Scientist: A phenylalanine stands out from a helix at this site on K14165, a Mytilus protein, and our binder is a nanobody.

The target: MSFVSQFAQLTDFLYLSSAFAITRERLLDFRITHIINCTLEAPSPNELEIKTTFLQIGDNPQSRLDEYFDKVADEINDVVMQGGNVLVHCLGGVSRSSTICIAYLMKHKKMKLKEAHDFVKSKRRIIRPNIGFWEQLVNYERKLFGSNTVNLIETSTGLIPDIYSDQTKNML

The starting nanobody: EVQLVESGGGLVQAGGSLRLSCAASGSSISDDIAGWYRQAPGKQRVVVASIYGPDWISYSNSVKGRFTISRDNAKNTVYLQMNSLKPEDTAVYYCWLFSETLERYWGQGTQVTVSS

In silico complex, binder last:
């Protein structure tokens, strides 16, 4: 299965993908009622009358995606509680959209950050939030739970979340 | 190797038109998300227009109605038709691709200068 074409199912009602995975057929087959478009640059489909929320956010560490965490997590939860199906995507389905999905799981499924990340990564192996989004998620975890399961550490190649070091070792 | 070569920039009076072209090699634009960004002096590079899939197109609000993005898959070329140009459109315009291999490619840029 190509990761770029993957239409990853995270929960019964929540999907994560790249922009490349979005087709008319899939939107119909999975009965997507709402799209969270986490990009400035990916076009939106307009032929299906699907409600689309735009987070006009670039994929760089300086982007303030955390300003959307509560609002978008609540929007996803409201749609799901009303029986709708939500697609969250960005350009690659790697950084921006995965961060939003993790924030939703933390807030509404009460998953701590390490658990939420590992869960999403188990469904879509290529997710990798940028380091700024990791910092924003770490801060959000502390806000929601009063403690942290992921910390940022300094390495020779820059700042990384500590779970990347453990995951690399465990995969050998 | 993916290469993007922009052309069609230049100096034009306000109200005029230019057509930018971006010839791609090493990747097929029919499978890619393609677009144009611009960077005005002292500003960050911002998206202008994008095209993907079954002709899904997006424009920034500042250019909507004045600019048209298109592509010619046979020539592996993306175009930006710029009409009703304003001095605030003055920028370096970059062609841009995002491939199915999740890689982002930029052209070298072409200068567009709109005089009042």
């Amino acid at each position: 299965m190509s990761f770029v074409s993957q239409f990853a199912q995270l929960t019964d009602f929540l999907y994560l993908s790249s922009a490349f995975a979005i087709t008319r057929e899939r939107l119909l087959d999975f009965r997507i009622t709402h799209i969270i478009n986490c990009t400035l640059e990916a076009p939106s489909p307009n032929e299906l009358e699907i409600k689309t929320t735009f987070l006009q956010i670039g994929d760089n560490p300086q982007s303030r995606l955390d300003e959307y965490f509560d609002k978008v997590a609540d929007e996803i939860n409201d749609v799901v509680m009303q029986g709708g199906n939500v697609l969250v995507h960005c350009l690659g389905g790697v950084s921006r959209s995965s961060t939003i999905c993790i924030a939703y799981l933390m807030k509404h499924k009460k998953m701590k950050l390490k658990e939420a990340h590992d869960f999403v990564k188990s469904k879509r192996r290529i997710i990798r939030p940028n380091i700024g989004f990791w910092e924003q998620l770490v801060n959000y975890e502390r806000k929601l739970f009063g403690s942290n399961t992921v910390n940022l550490i300094e390495t020779s190649t820059g700042l990384i979340p500590d779970i990347y070091s453990d995951q690399t070792k465990n995969m050998l | 190797e993916v290469q993007l070569v922009e052309s069609g920039g230049g100096l034009v009076q306000a109200g005029g038109s230019l057509r930018l072209s971006c010839a791609a090699s090493g990747s097929s634009i029919s499978d890619d998300i393609a677009g144009w960004y611009r960077q005005a002096p002292g500003k960050q590079r911002v998206v202008v227009a994008s095209i993907y899939g079954p002709d899904w197109i997006s424009y920034s609000n500042s250019v909507k109605g004045r600019f048209t993005i298109s592509r010619d898959n046979a020539k592996n070329t993306v175009y930006l038709q710029m009409n009703s140009l304003k001095p605030e459109d003055t920028a370096v315009y970059y062609c841009w691709l995002f491939s199915e291999t999740l890689e982002r490619y930029w052209g070298q840029g072409t200068q567009v200068t709109v005089s009042s």

Colleague: Nothing here has been made or tested; structures and binding effects alike are predictions. Numbering is sequential along each chain, not by an antibody scheme. That phenylalanine is the target's Phe20, and the site also includes its loop around Pro43.

Scientist: Is the first trial, I33V in CDR1, S50V in CDR2 and E100M in CDR3, neutral for binding?

Colleague: No, it is predicted to be very detrimental. Originally, Ile33 and Glu100 lie against the target's Phe20, and Ser50 hydrogen-bonds to the backbone of target Glu41. Valine cannot make that bond, but the variant has no reliable pose, so the cause is unclear.

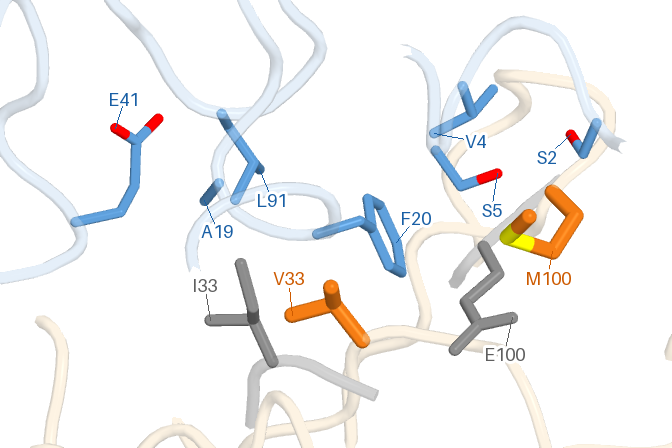
I33V and E100M near target Val4, Phe20 and Leu91, with old side chains gray, new ones orange and target residues blue. Dashes in these pictures mark polar contacts in a single prediction; only those that persist from model to model count as bonds in the text.

Scientist: If I57T in CDR2 were the only difference, would binding stay the same?

Colleague: No, it is predicted to increase, and this becomes the working design. Either side chain only grazes the target's Pro43, threonine also brushing Ser44. The binder's Trp56 gains target Asn46, while its Phe98 loses Gly92. These small shifts don't clearly explain the gain.

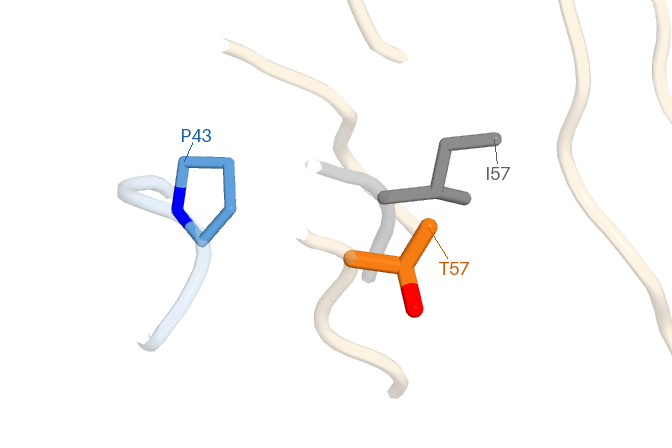
I57T beside target Pro43.

Scientist: Is binding gained or reduced with I33K and E100D?

Colleague: Sharply reduced, the prediction says. Both original residues contact the target's Phe20, and no dependable pose remains. A new charge and a shorter side chain may suit that ring poorly, but neither is tried alone.

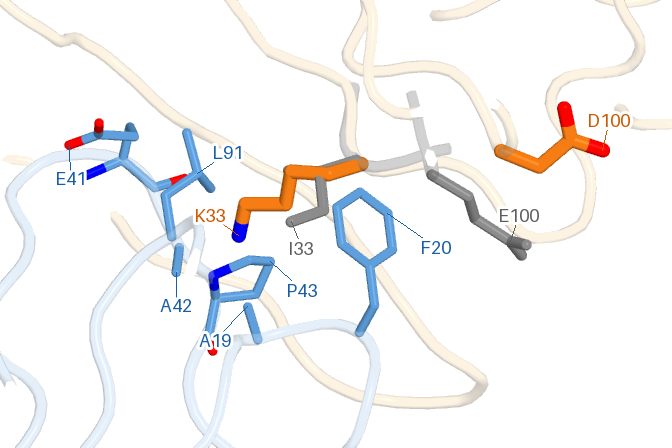
I33K and E100D overlaid on the earlier pose, near target Phe20 and Pro43.

Scientist: Are W56T in CDR2 and F98M in CDR3 neutral together?

Colleague: No, they are predicted to be highly detrimental. Trp56 covers the target's Ile22, Thr23 and Ser44 to Asn46, while Phe98 meets its Phe20 and Leu91. The variant cannot be placed with confidence, plausibly because both aromatic surfaces are gone.

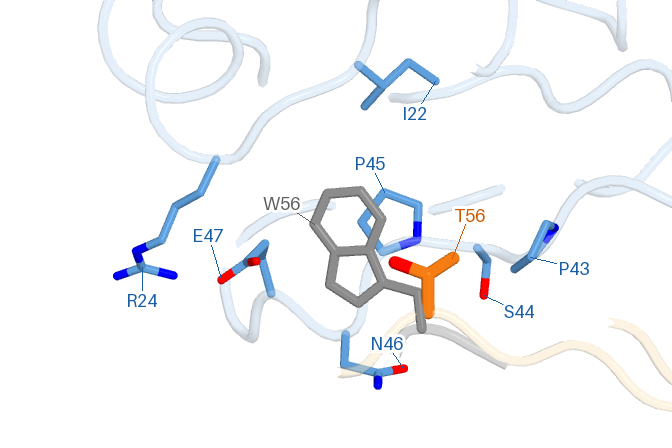
W56T overlaid on the earlier pose, near target Ile22 and Pro43 to Glu47.

Scientist: With only S99T and R104S in CDR3 changed, would binding hold steady?

Colleague: No, it is expected to rise, and both are kept. Position 99 skims the target's Phe20 either way. Arg104 forms a salt bridge with target Glu41 but sits near the target's positive Arg96; serine makes no lasting contact. Relieving that repulsion may outweigh losing the bridge, though threonine could contribute.

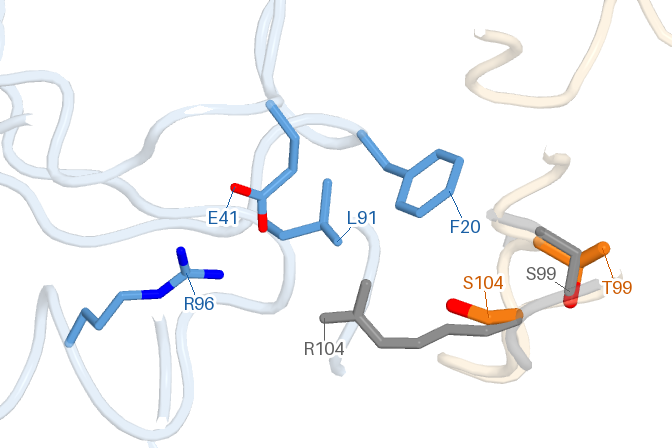
S99T and R104S near target Phe20, Glu41 and Arg96.

Scientist: Do we gain or lose binding with D32N in CDR1, plus I51F and S58R in CDR2?

Colleague: A gain is predicted, and all three join the working design. Positions 32 and 51 remain marginal. Ser58 touches only the target's Pro43, whereas Arg58 also lies along its Leu40 and Phe54, hydrogen-bonding to Thr39 and the backbones of Thr39 and Ala42. The binder's Asp55 also gains a salt bridge with target Arg24. Arginine's reach is the likeliest explanation, though this trial doesn't isolate it.

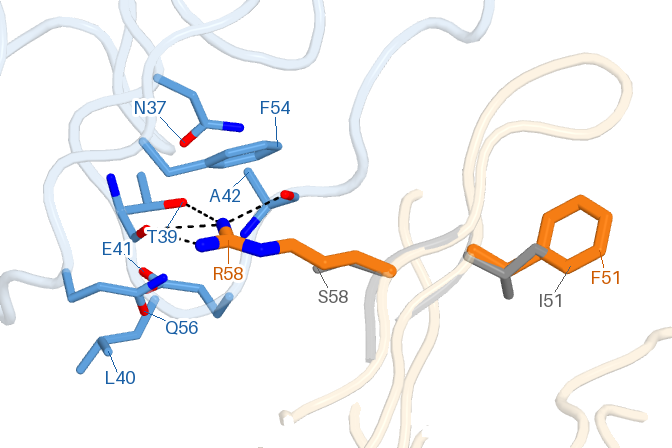
S58R and I51F near target Thr39, Leu40, Ala42 and Phe54.

Scientist: Is the CDR2 combination S50L, F51L and Y52R neutral?

Colleague: No, a large loss is predicted. Leu50 gives up serine's bond to the target's Glu41 backbone and meets Phe20 instead, while Leu51 makes no stable contact. Arg52 keeps tyrosine's bond to the Phe20 backbone and adds one to target Ser5, but loses the ring's packing against Phe20 and Pro43. The binder shifts, perhaps because leucine crowds serine's spot.

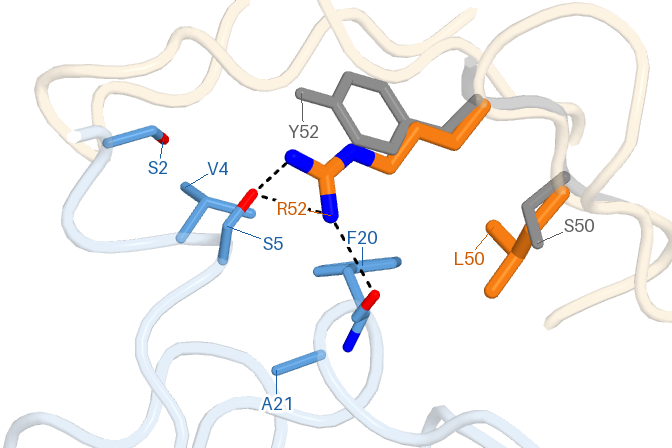
S50L and Y52R near target Ser5 and Phe20, with the old binder overlaid on the new pose.

Scientist: If N32Y in CDR1, with F98M and T99I in CDR3, were the only differences, would binding be unchanged?

Colleague: No, it is predicted to fall steeply, with no trustworthy pose. Asn32 and Thr99 only brush the target's Phe20, while Phe98 rests against its Leu91. F98M has now appeared in two large losses, but never alone.

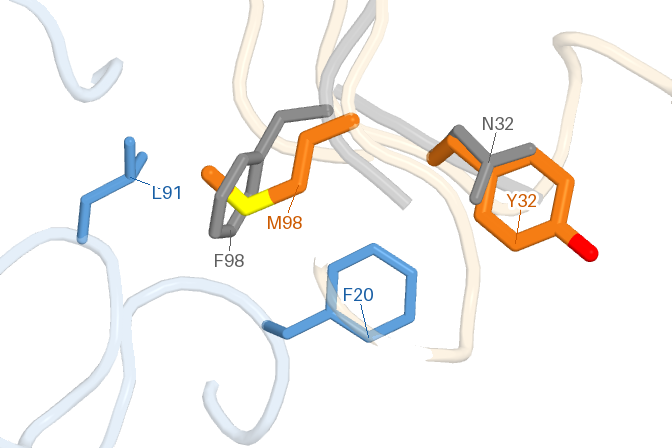
N32Y and F98M overlaid on the earlier pose, near target Phe20 and Leu91.

Scientist: Is binding gained or reduced with Y52V and R58K in CDR2?

Colleague: Greatly reduced, as modelled. Val52 keeps the target's Pro43 but loses both packing and hydrogen bonding to Phe20. Lys58 still bonds to the target backbone, at Thr39 and Leu40, but no longer at Ala42. Its single amine may be a poor replacement for arginine's broad guanidinium group.

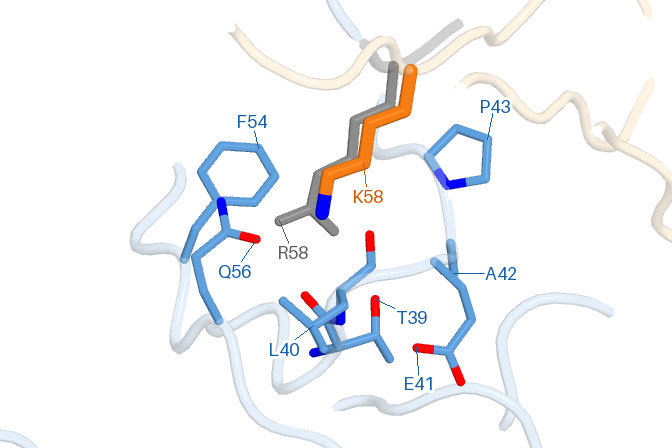
R58K near target Thr39, Leu40, Ala42 and Phe54.

Scientist: Is R58G neutral by itself?

Colleague: No, it is predicted to be severely detrimental. Glycine loses arginine's hydrogen bonds and hardly reaches the target's Pro43, and the bridge from binder Asp55 to target Arg24 disappears. This suggests Arg58 anchors the loop.

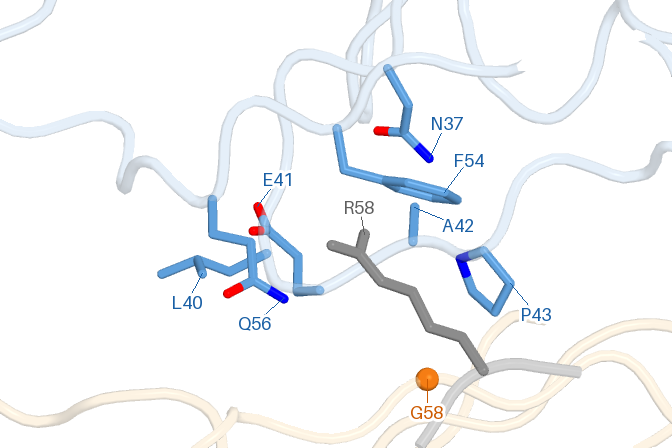
R58G near target Leu40, Ala42, Pro43 and Phe54.

Scientist: Would binding stay the same with just P54R in CDR2 and F98H in CDR3?

Colleague: No, it is expected to decrease. Pro54 grazes the target's Arg24, while Arg54 holds no contact. His98 keeps target Leu91 and adds Phe20, so contacts alone don't explain the loss. Like charges near Arg24, or a more polar ring against Leu91, may be responsible.

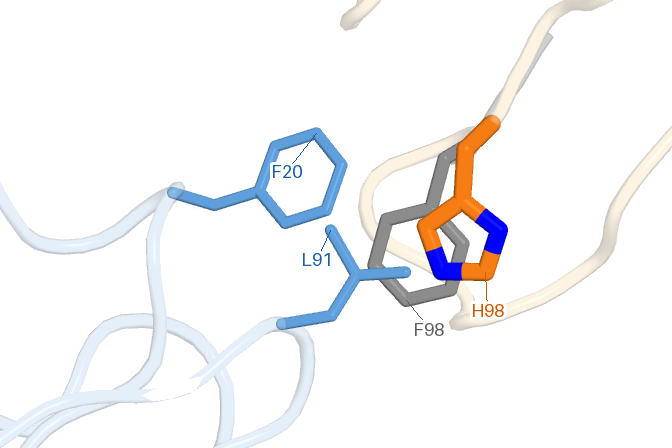
F98H beside target Phe20 and Leu91.

Scientist: Does W56S gain or lose binding?

Colleague: It is predicted to lose. Trp56 now spans the target's Ile22 to Arg24, Leu27 and Ser44 to Asn46, hydrogen-bonding to Asn46. Serine meets only Pro43, and the binder's Asp55 bridge goes too. A small side chain apparently cannot cover this broad patch.

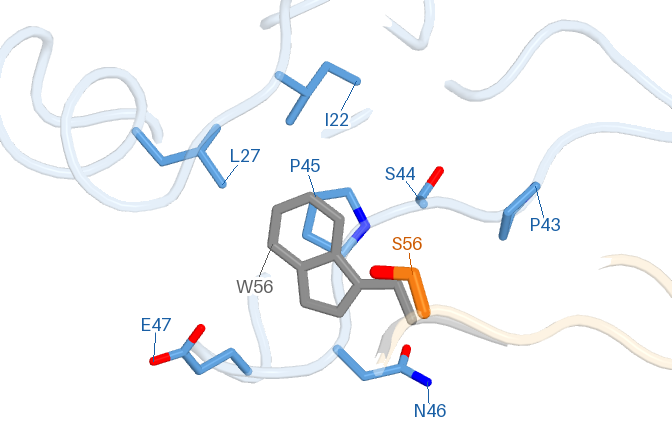
W56S near target Ile22, Leu27 and Pro43 to Glu47.

Scientist: Are D31K in CDR1, with D55G and R58G in CDR2, neutral?

Colleague: No, they are predicted to be very detrimental. Position 31 stays marginal. The glycines remove Asp55's links to the target's Arg24 and Asn46, along with Arg58's network, and binder Tyr52 leaves target Phe20. R58G alone already brings a large predicted loss, so the other substitutions' share is unknown.

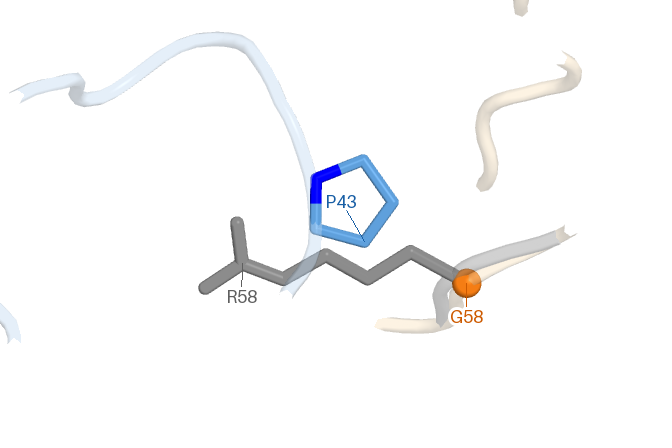
R58G near target Pro43, with the old binder overlaid on the new pose.

Scientist: If Y52V were the only difference, would binding hold?

Colleague: No, it is predicted to decrease. Valine again keeps the target's Pro43 and loses Phe20, presumably for lack of tyrosine's ring and hydroxyl. The drop is smaller than with R58K added, suggesting lysine carries its own cost.

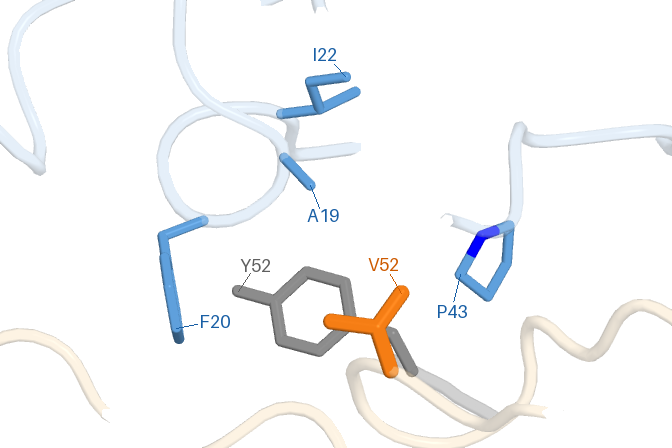
Y52V near target Phe20 and Pro43.

Scientist: Is binding gained or reduced with T99Y in CDR3?

Colleague: Strongly reduced, by prediction. Both side chains only skim the target's Phe20, though the distant bridge from binder Asp55 to target Arg24 is lost. The local contacts don't explain so large a drop.

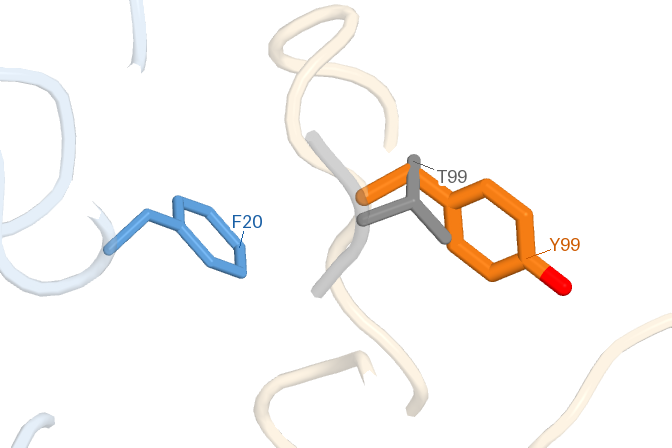
T99Y beside target Phe20.

Scientist: Which design is best overall?

Colleague: The one carrying D32N, I51F, I57T, S58R, S99T and R104S. It is predicted to bind far better than the start, with a confidently modelled interface.

Its sequence: EVQLVESGGGLVQAGGSLRLSCAASGSSISDNIAGWYRQAPGKQRVVVASFYGPDWTRYSNSVKGRFTISRDNAKNTVYLQMNSLKPEDTAVYYCWLFTETLESYWGQGTQVTVSS

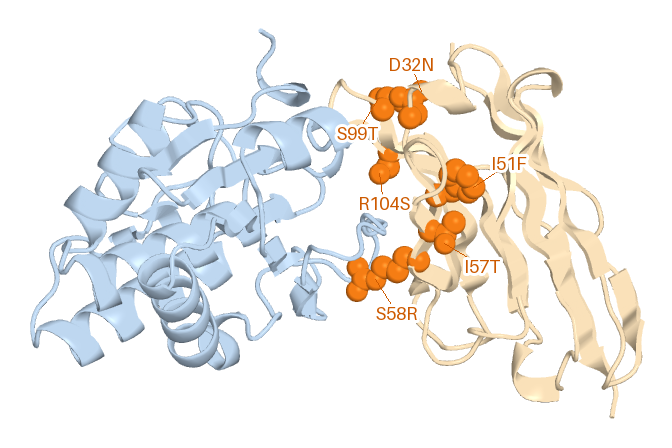
The final complex, target pale blue and binder pale orange, with side chains that differ from the start as orange spheres.

Scientist: What does this target want from a binder?

Colleague: The predictions favor an interface led by CDR2: arginine at 58 bonding to the target's Thr39 and Ala42, tyrosine at 52 spanning its Phe20 and Pro43, and tryptophan at 56 covering the patch between its Ile22 and Asn46. Threonine is preferred to isoleucine at 57.

With less direct evidence, they favor a small hydrogen-bonding residue at 50, an acid at 55 facing target Arg24, and hydrophobic side chains at 33 and 98 against target Phe20 and Leu91. The binder's Val47, Trp96 and Leu102 add packing but are never varied. The predictions argue against shrinking 52, 56 or 58, against tyrosine at 99 and, tentatively, against positive charge near the target's Arg96.